# Shaping a helical binder to a bacterial 4Fe-4S protein

A tryptophan on a loop of the target, a bacterial 4Fe-4S domain-containing protein, rests against two helices of a 66-residue minibinder. The rest of the site spreads across the target's strands, loops and a helical patch.

Target: MLVDRVHLNLVNIEWMPTSTKFNAIIDLQPDIGDLLPYLATEIRGCTYFHGTNELNYMERGHIIAIRPKQITVTALQDEAEARQVCEELKRMINGVHDRRDSITPTWRKQARVGPLTVYRELPQTNCGECGEPTCMAFAARVVSREMPASHCGPLLLQEYESNRERLWVILEQAEYDVE

Starting binder: NLLEDFKVLRKPFIQEMQQKMISLDSLIKQSGSEELKEARERAVKEFREIFEEFEKKEELLKKLEQ

Modelled complex:
């Protein structure tokens, strides 16, 4: 296994001194830089350009930046969550390493969607059926990969077929789960 | 509910500020540039000021709900 032991550091977010959330800095012993093109293939919705030494993506409201010897994870609630995410990252990295001979590397990938892009296609009725208080709130959840766009029930109706078709293309190209 | 709407609306801005800090840190690690370190310090100050205004608005909205 490529990544065995790591050093996990929780740090306060410098510009949010009253926040209860933390960032995690995970120091890796091995240099995994050569694996980044393979991670770029396997990680849905990531941004990676070969030579930048950084792959980044969003997962469950966290921004995750993977570098050759370090990983940063943002907006963690506590140490227990940080350790869980850290173990998930280790398993994913080691799994990709084990399968790398069967993975076609990706040298460029850009998969970012802004919340306004999502919002423009939503019904904008603020009906609350998705569990969010507004459609903008729902759009933010979708962009952060916290819930799929199909949780907006009205969007699934024939009335919004054109909006849905445009949004699904955008989200699928950025490798979001729509269902 | 104005308070809940405000909390949701600020979330994408906080995410963008986090992303910009990550990008600056990566560029600084690559180059060691003193200009980029200074830009990072300015960004922290600007983002802190923005976050302080978010906190002030949140407190105001909490009081209006009482």

Every structure and outcome here is computed, and none is measured. Each candidate edits the running best, initially the starting binder, and is compared with it. Residues belong to the binder unless labelled as the target's.

## Helix 1 across the target's strands

The first candidate combines M21→E, I22→S and K29→H and is predicted to be neutral, so the starting binder stays. The new side chains hydrogen-bond to target W15, N23, T72 and D27, but Q18, S26 and Q30 each lose a hydrogen bond. The gains and losses may cancel.

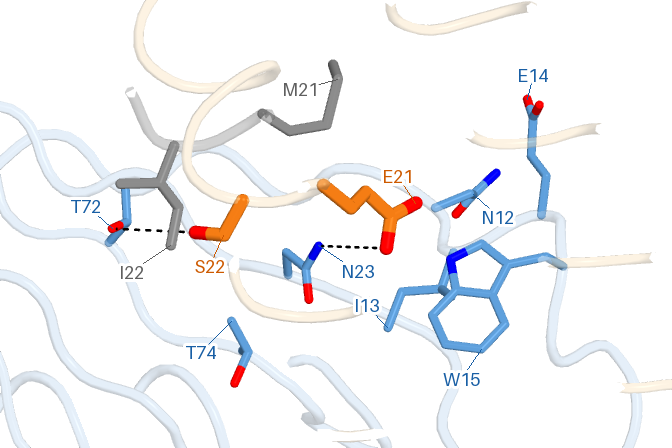
I22→S and M21→E near target W15, N23 and T72, with old side chains gray, new ones orange and target residues blue. Here and below, any dashes link polar atoms that lie close in one sampled model; the discussion ignores those that don't recur across predictions.

Together, I14→V, Q15→K and Q19→I are predicted to impair binding. Position 15 trades its hydrogen bond with target S144 for contact with target M58 and I63, greasy neighbors that may suit a charged lysine poorly. I19 merely keeps the old contact with target I63.

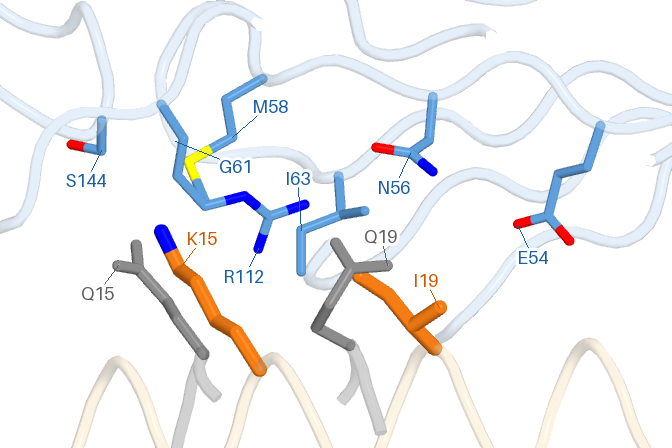
Q15→K and Q19→I beside target M58, I63 and S144.

The calculation strongly disfavors Q15→E, V44→A and F51→E. The binder can no longer be placed reliably, so its new contacts are unknown. Replacing the ring that lies against target M16 and P17 with a carboxylate is one plausible cost.

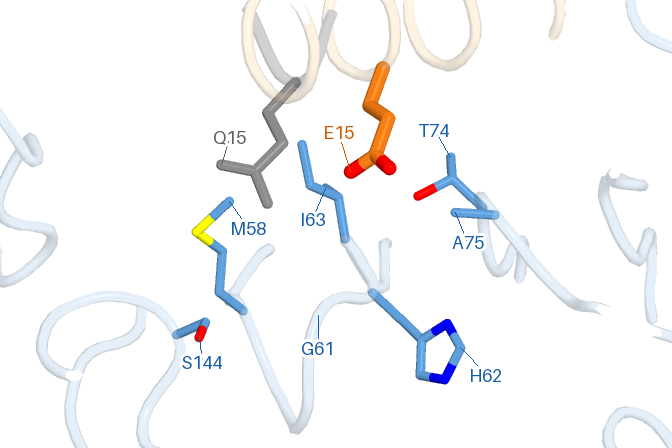
Q15→E with target M58, I63 and S144.

Q19→W, made alone, is predicted to improve binding and enters the running best. Where glutamine touches just target I63, tryptophan also reaches target N56, M58 and R112. Its broad indole ring probably covers surface that the smaller amide leaves open.

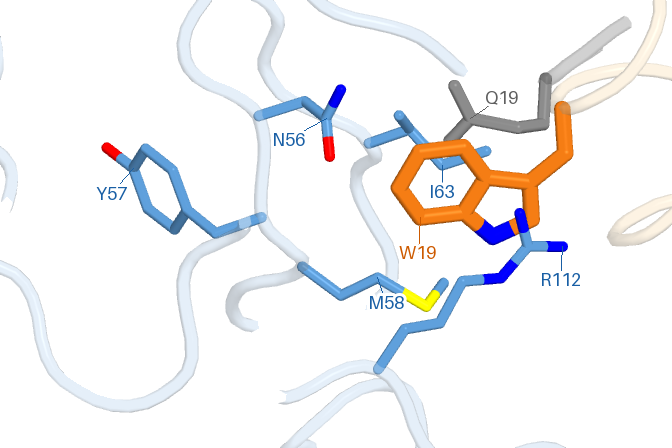
Q19→W among target N56, M58, I63 and R112.

## Around the tryptophan loop

For Q18→R with F51→Y, the predicted effect is positive, and both are carried forward. R18 stays against target W15 and reaches target A75, despite losing a hydrogen bond to target N23 and approaching the like-charged target K21. Y51 keeps contact with target M16, adds target P17 and hydrogen-bonds to target T18, as suits a ring with a polar tip. Either edit could supply the gain.

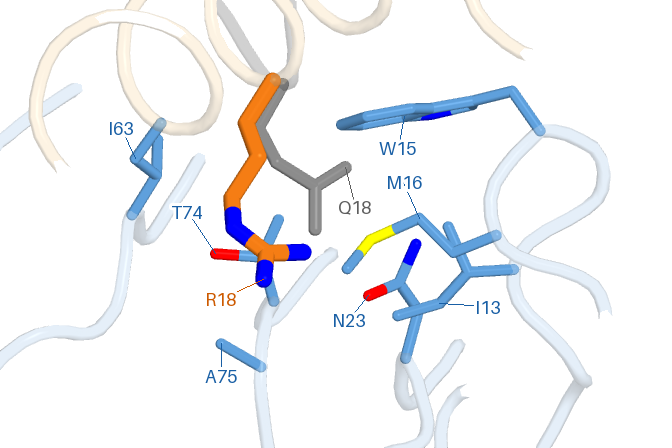
Q18→R near target W15, N23 and A75.

I14→L, V44→T and R48→D are predicted to be highly deleterious, leaving no dependable placement. In the running best, R48 lies along target W15 and P17 and hydrogen-bonds to the backbone of target E14. A short aspartate probably cannot do this, and might repel that glutamate.

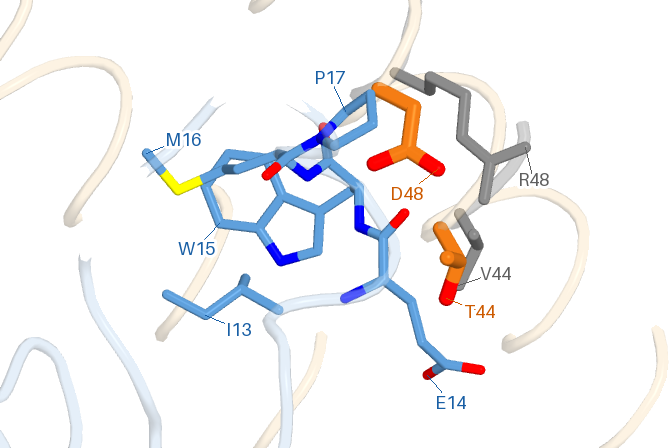
R48→D and V44→T, laid onto the earlier design's pose, near target E14, W15 and P17.

A candidate carrying L9→F and I22→P is heavily disfavored by the calculation, and its position on the target is uncertain. L9 has no consistent partner to lose, whereas I22 sits against target A65, T72 and T74. Proline lacks a backbone amide hydrogen and may distort helix 1 there.

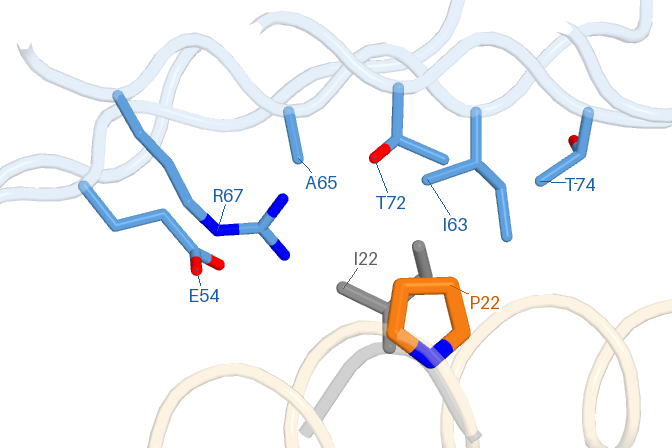
I22→P, laid onto the earlier design's pose, near target A65, T72 and T74.

R18→K, Y51→H and E55→K are predicted to diminish binding sharply. No reliable arrangement emerges to explain why. All three original residues touch the target loop from W15 to T18, and both Y51 and E55 hydrogen-bond to target T18, so several supports may weaken at once.

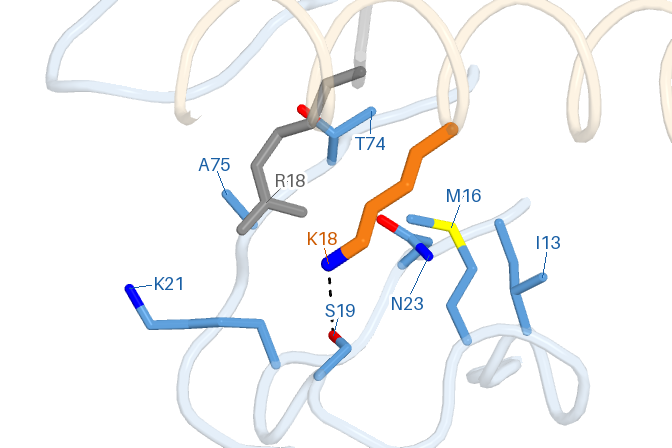
R18→K with target K21, N23 and A75.

## The helical patch and its neighbors

With V8→L, Q15→W and W19→Y, the predicted effect is strongly negative. Position 8 shifts from target T134 and M136 to target P133 and A137, while position 15 still touches target M58. Y19 retains target I63 and R112 but loses target N56 and M58, suggesting that the smaller ring is an incomplete substitute.

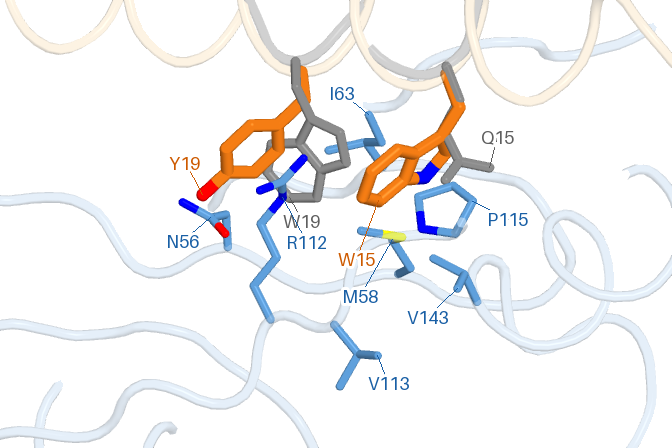
Q15→W and W19→Y among target N56, M58, I63 and R112.

The pair K11→H and E55→A is predicted to be deleterious. Histidine replaces a positive charge near target R141 with hydrogen bonds to target R141 and E146, but alanine gives up the bond to target T18. That loss, with contacts shed by P12, Q15 and I22, may outweigh the new bonds.

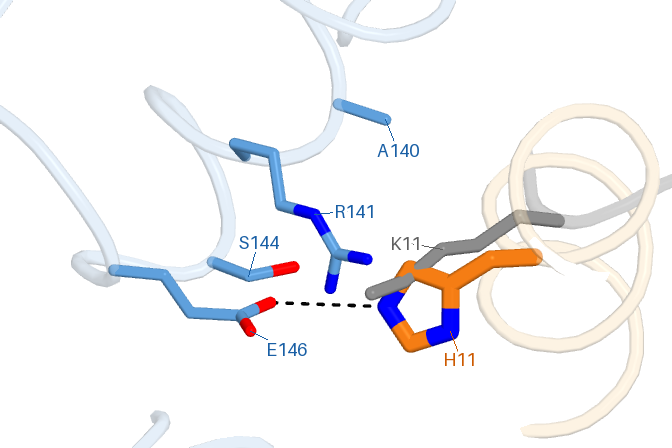
K11→H beside target A140, R141 and E146.

K11→E, P12→I and V44→A are predicted to boost binding, and this candidate becomes the running best. E11 has no lasting contact but removes the like charge beside target R141. I12 adds target A140 to its contacts with target P115 and M136, and removing proline may steady the helix. A44 still touches target E14, hinting that the earlier setback involving V44→A comes from its companion edits.

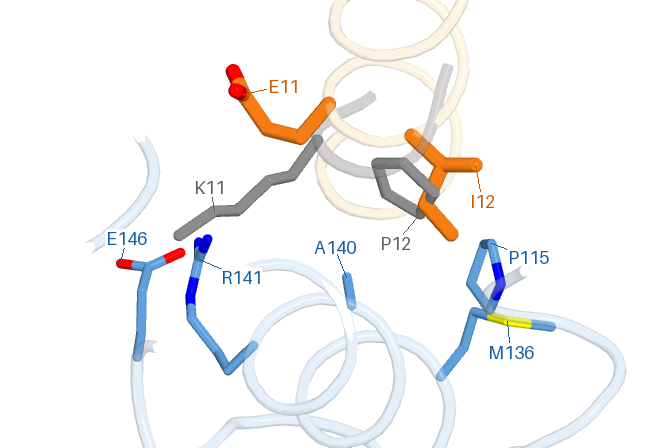
P12→I and K11→E near target P115, M136, A140 and R141.

## The side chains flanking the target's tryptophan

I14→V, Q15→E and R48→H are predicted to impair binding severely. The edited positions keep their nonpolar contacts, but position 15 loses its hydrogen bond to the backbone of target G61, and Y51 loses target P17 and T18. A new salt bridge from E16 to target R112 apparently fails to compensate.

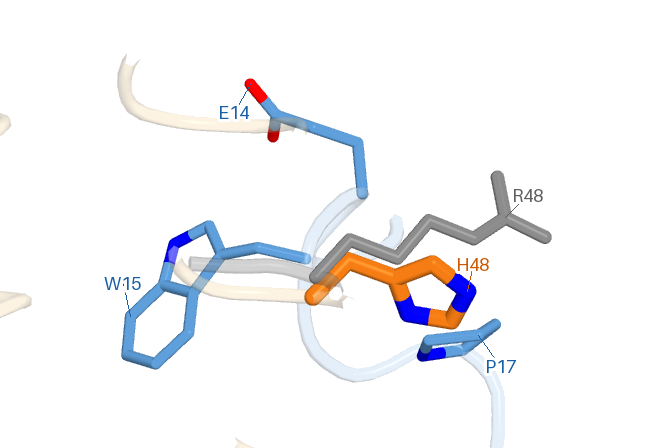
R48→H beside target E14, W15 and P17.

R18→Q, Q30→A and R48→K have a large negative predicted effect. Q18 recovers its hydrogen bond to target N23 but leaves target A75, and A30 lets go of target T52. K48 keeps arginine's contacts with target W15 and P17.

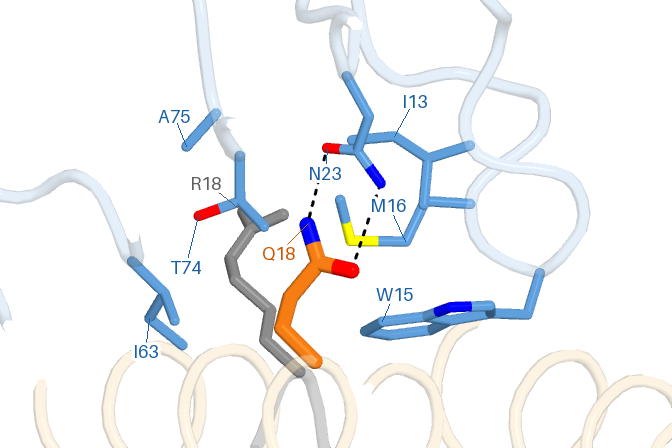
R18→Q near target W15, N23, T74 and A75.

The combination of R10→K, M17→H and R18→Q is strongly disfavored by the calculation. Position 10 remains without a regular partner, H17 still touches target W15, and Q18 repeats the previous exchange. Hydrogen bonds from Q15 to target G61 and from Y51 to target T18 disappear. These two candidates suggest that arginine matters at position 18, although neither isolates it.

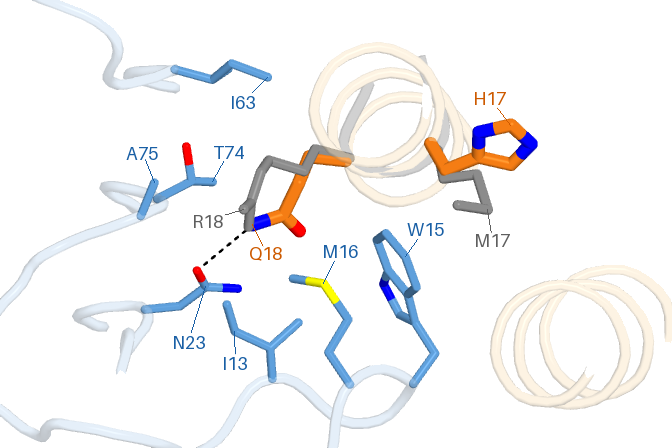
R18→Q and M17→H around target W15, N23 and T74.

## The edges of the interface

V8→A, S23→R and K29→M are predicted to be beneficial, and all join the running best. Unlike the unengaged serine, R23 touches target F49, hydrogen-bonds to target T52 and forms a salt bridge with target E54, making it a plausible but unproven source of the gain. A8 keeps target M136 and A137, while M29 rests against target R67 and Q70 without lysine's hydrogen bond.

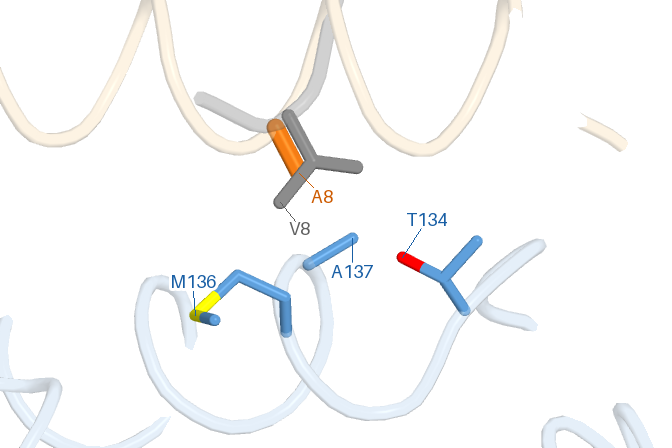
V8→A beside target T134, M136 and A137.

For L9→I, L36→Y and E52→L, the predicted effect is neutral, and the running best stands. L52 makes fuller contact with target P17, but I9 loses target M136 and R23 loses target F49 and T52, perhaps offsetting it. Position 36 has no steady partner before or after.

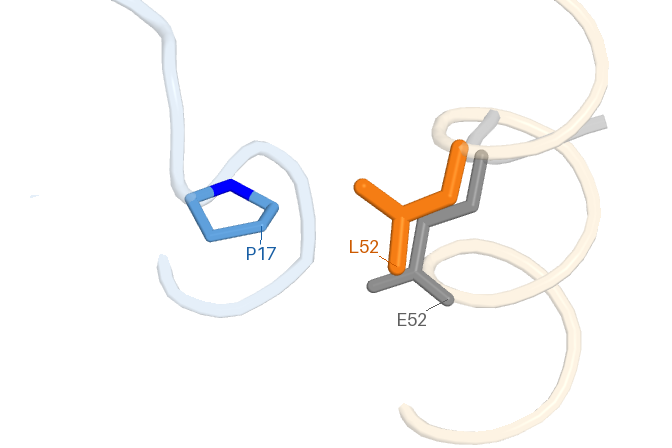
E52→L next to target P17.

## The whole interface

The overall best carries V8→A, K11→E, P12→I, Q18→R, Q19→W, S23→R, K29→M, V44→A and F51→Y. The calculation strongly favors it over the starting binder and models its interface with confidence.

Final binder: NLLEDFKALREIFIQEMRWKMIRLDSLIMQSGSEELKEARERAAKEFREIYEEFEKKEELLKKLEQ

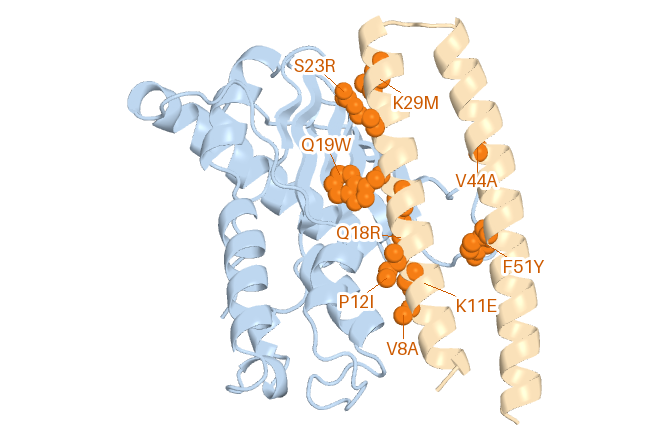
The final complex, with the target pale blue, the binder pale orange and side chains that differ from the start as orange spheres.

The predictions favor a binder that surrounds target W15 with nonpolar I14, M17, M21 and F47 and the long arginines R18 and R48, while Y51 and E55 offer hydrogen bonds to target T18. Over the strands, they favor tryptophan at 19, the only gain isolated by a single edit, along with nonpolar I22 and an arginine at 23 that reaches target E54. At the helical patch, they favor small A8 and hydrophobic I12 near target M136, with glutamate at 11 in place of lysine.

The computed setbacks all involve grouped edits, so their warnings are tentative. They argue against proline at 22, charged or bulky replacements for Q15, smaller rings at 19 or 51, and shorter side chains at 18 or 48. Acidic residues at 48 or 51, facing the tryptophan loop, also look best avoided.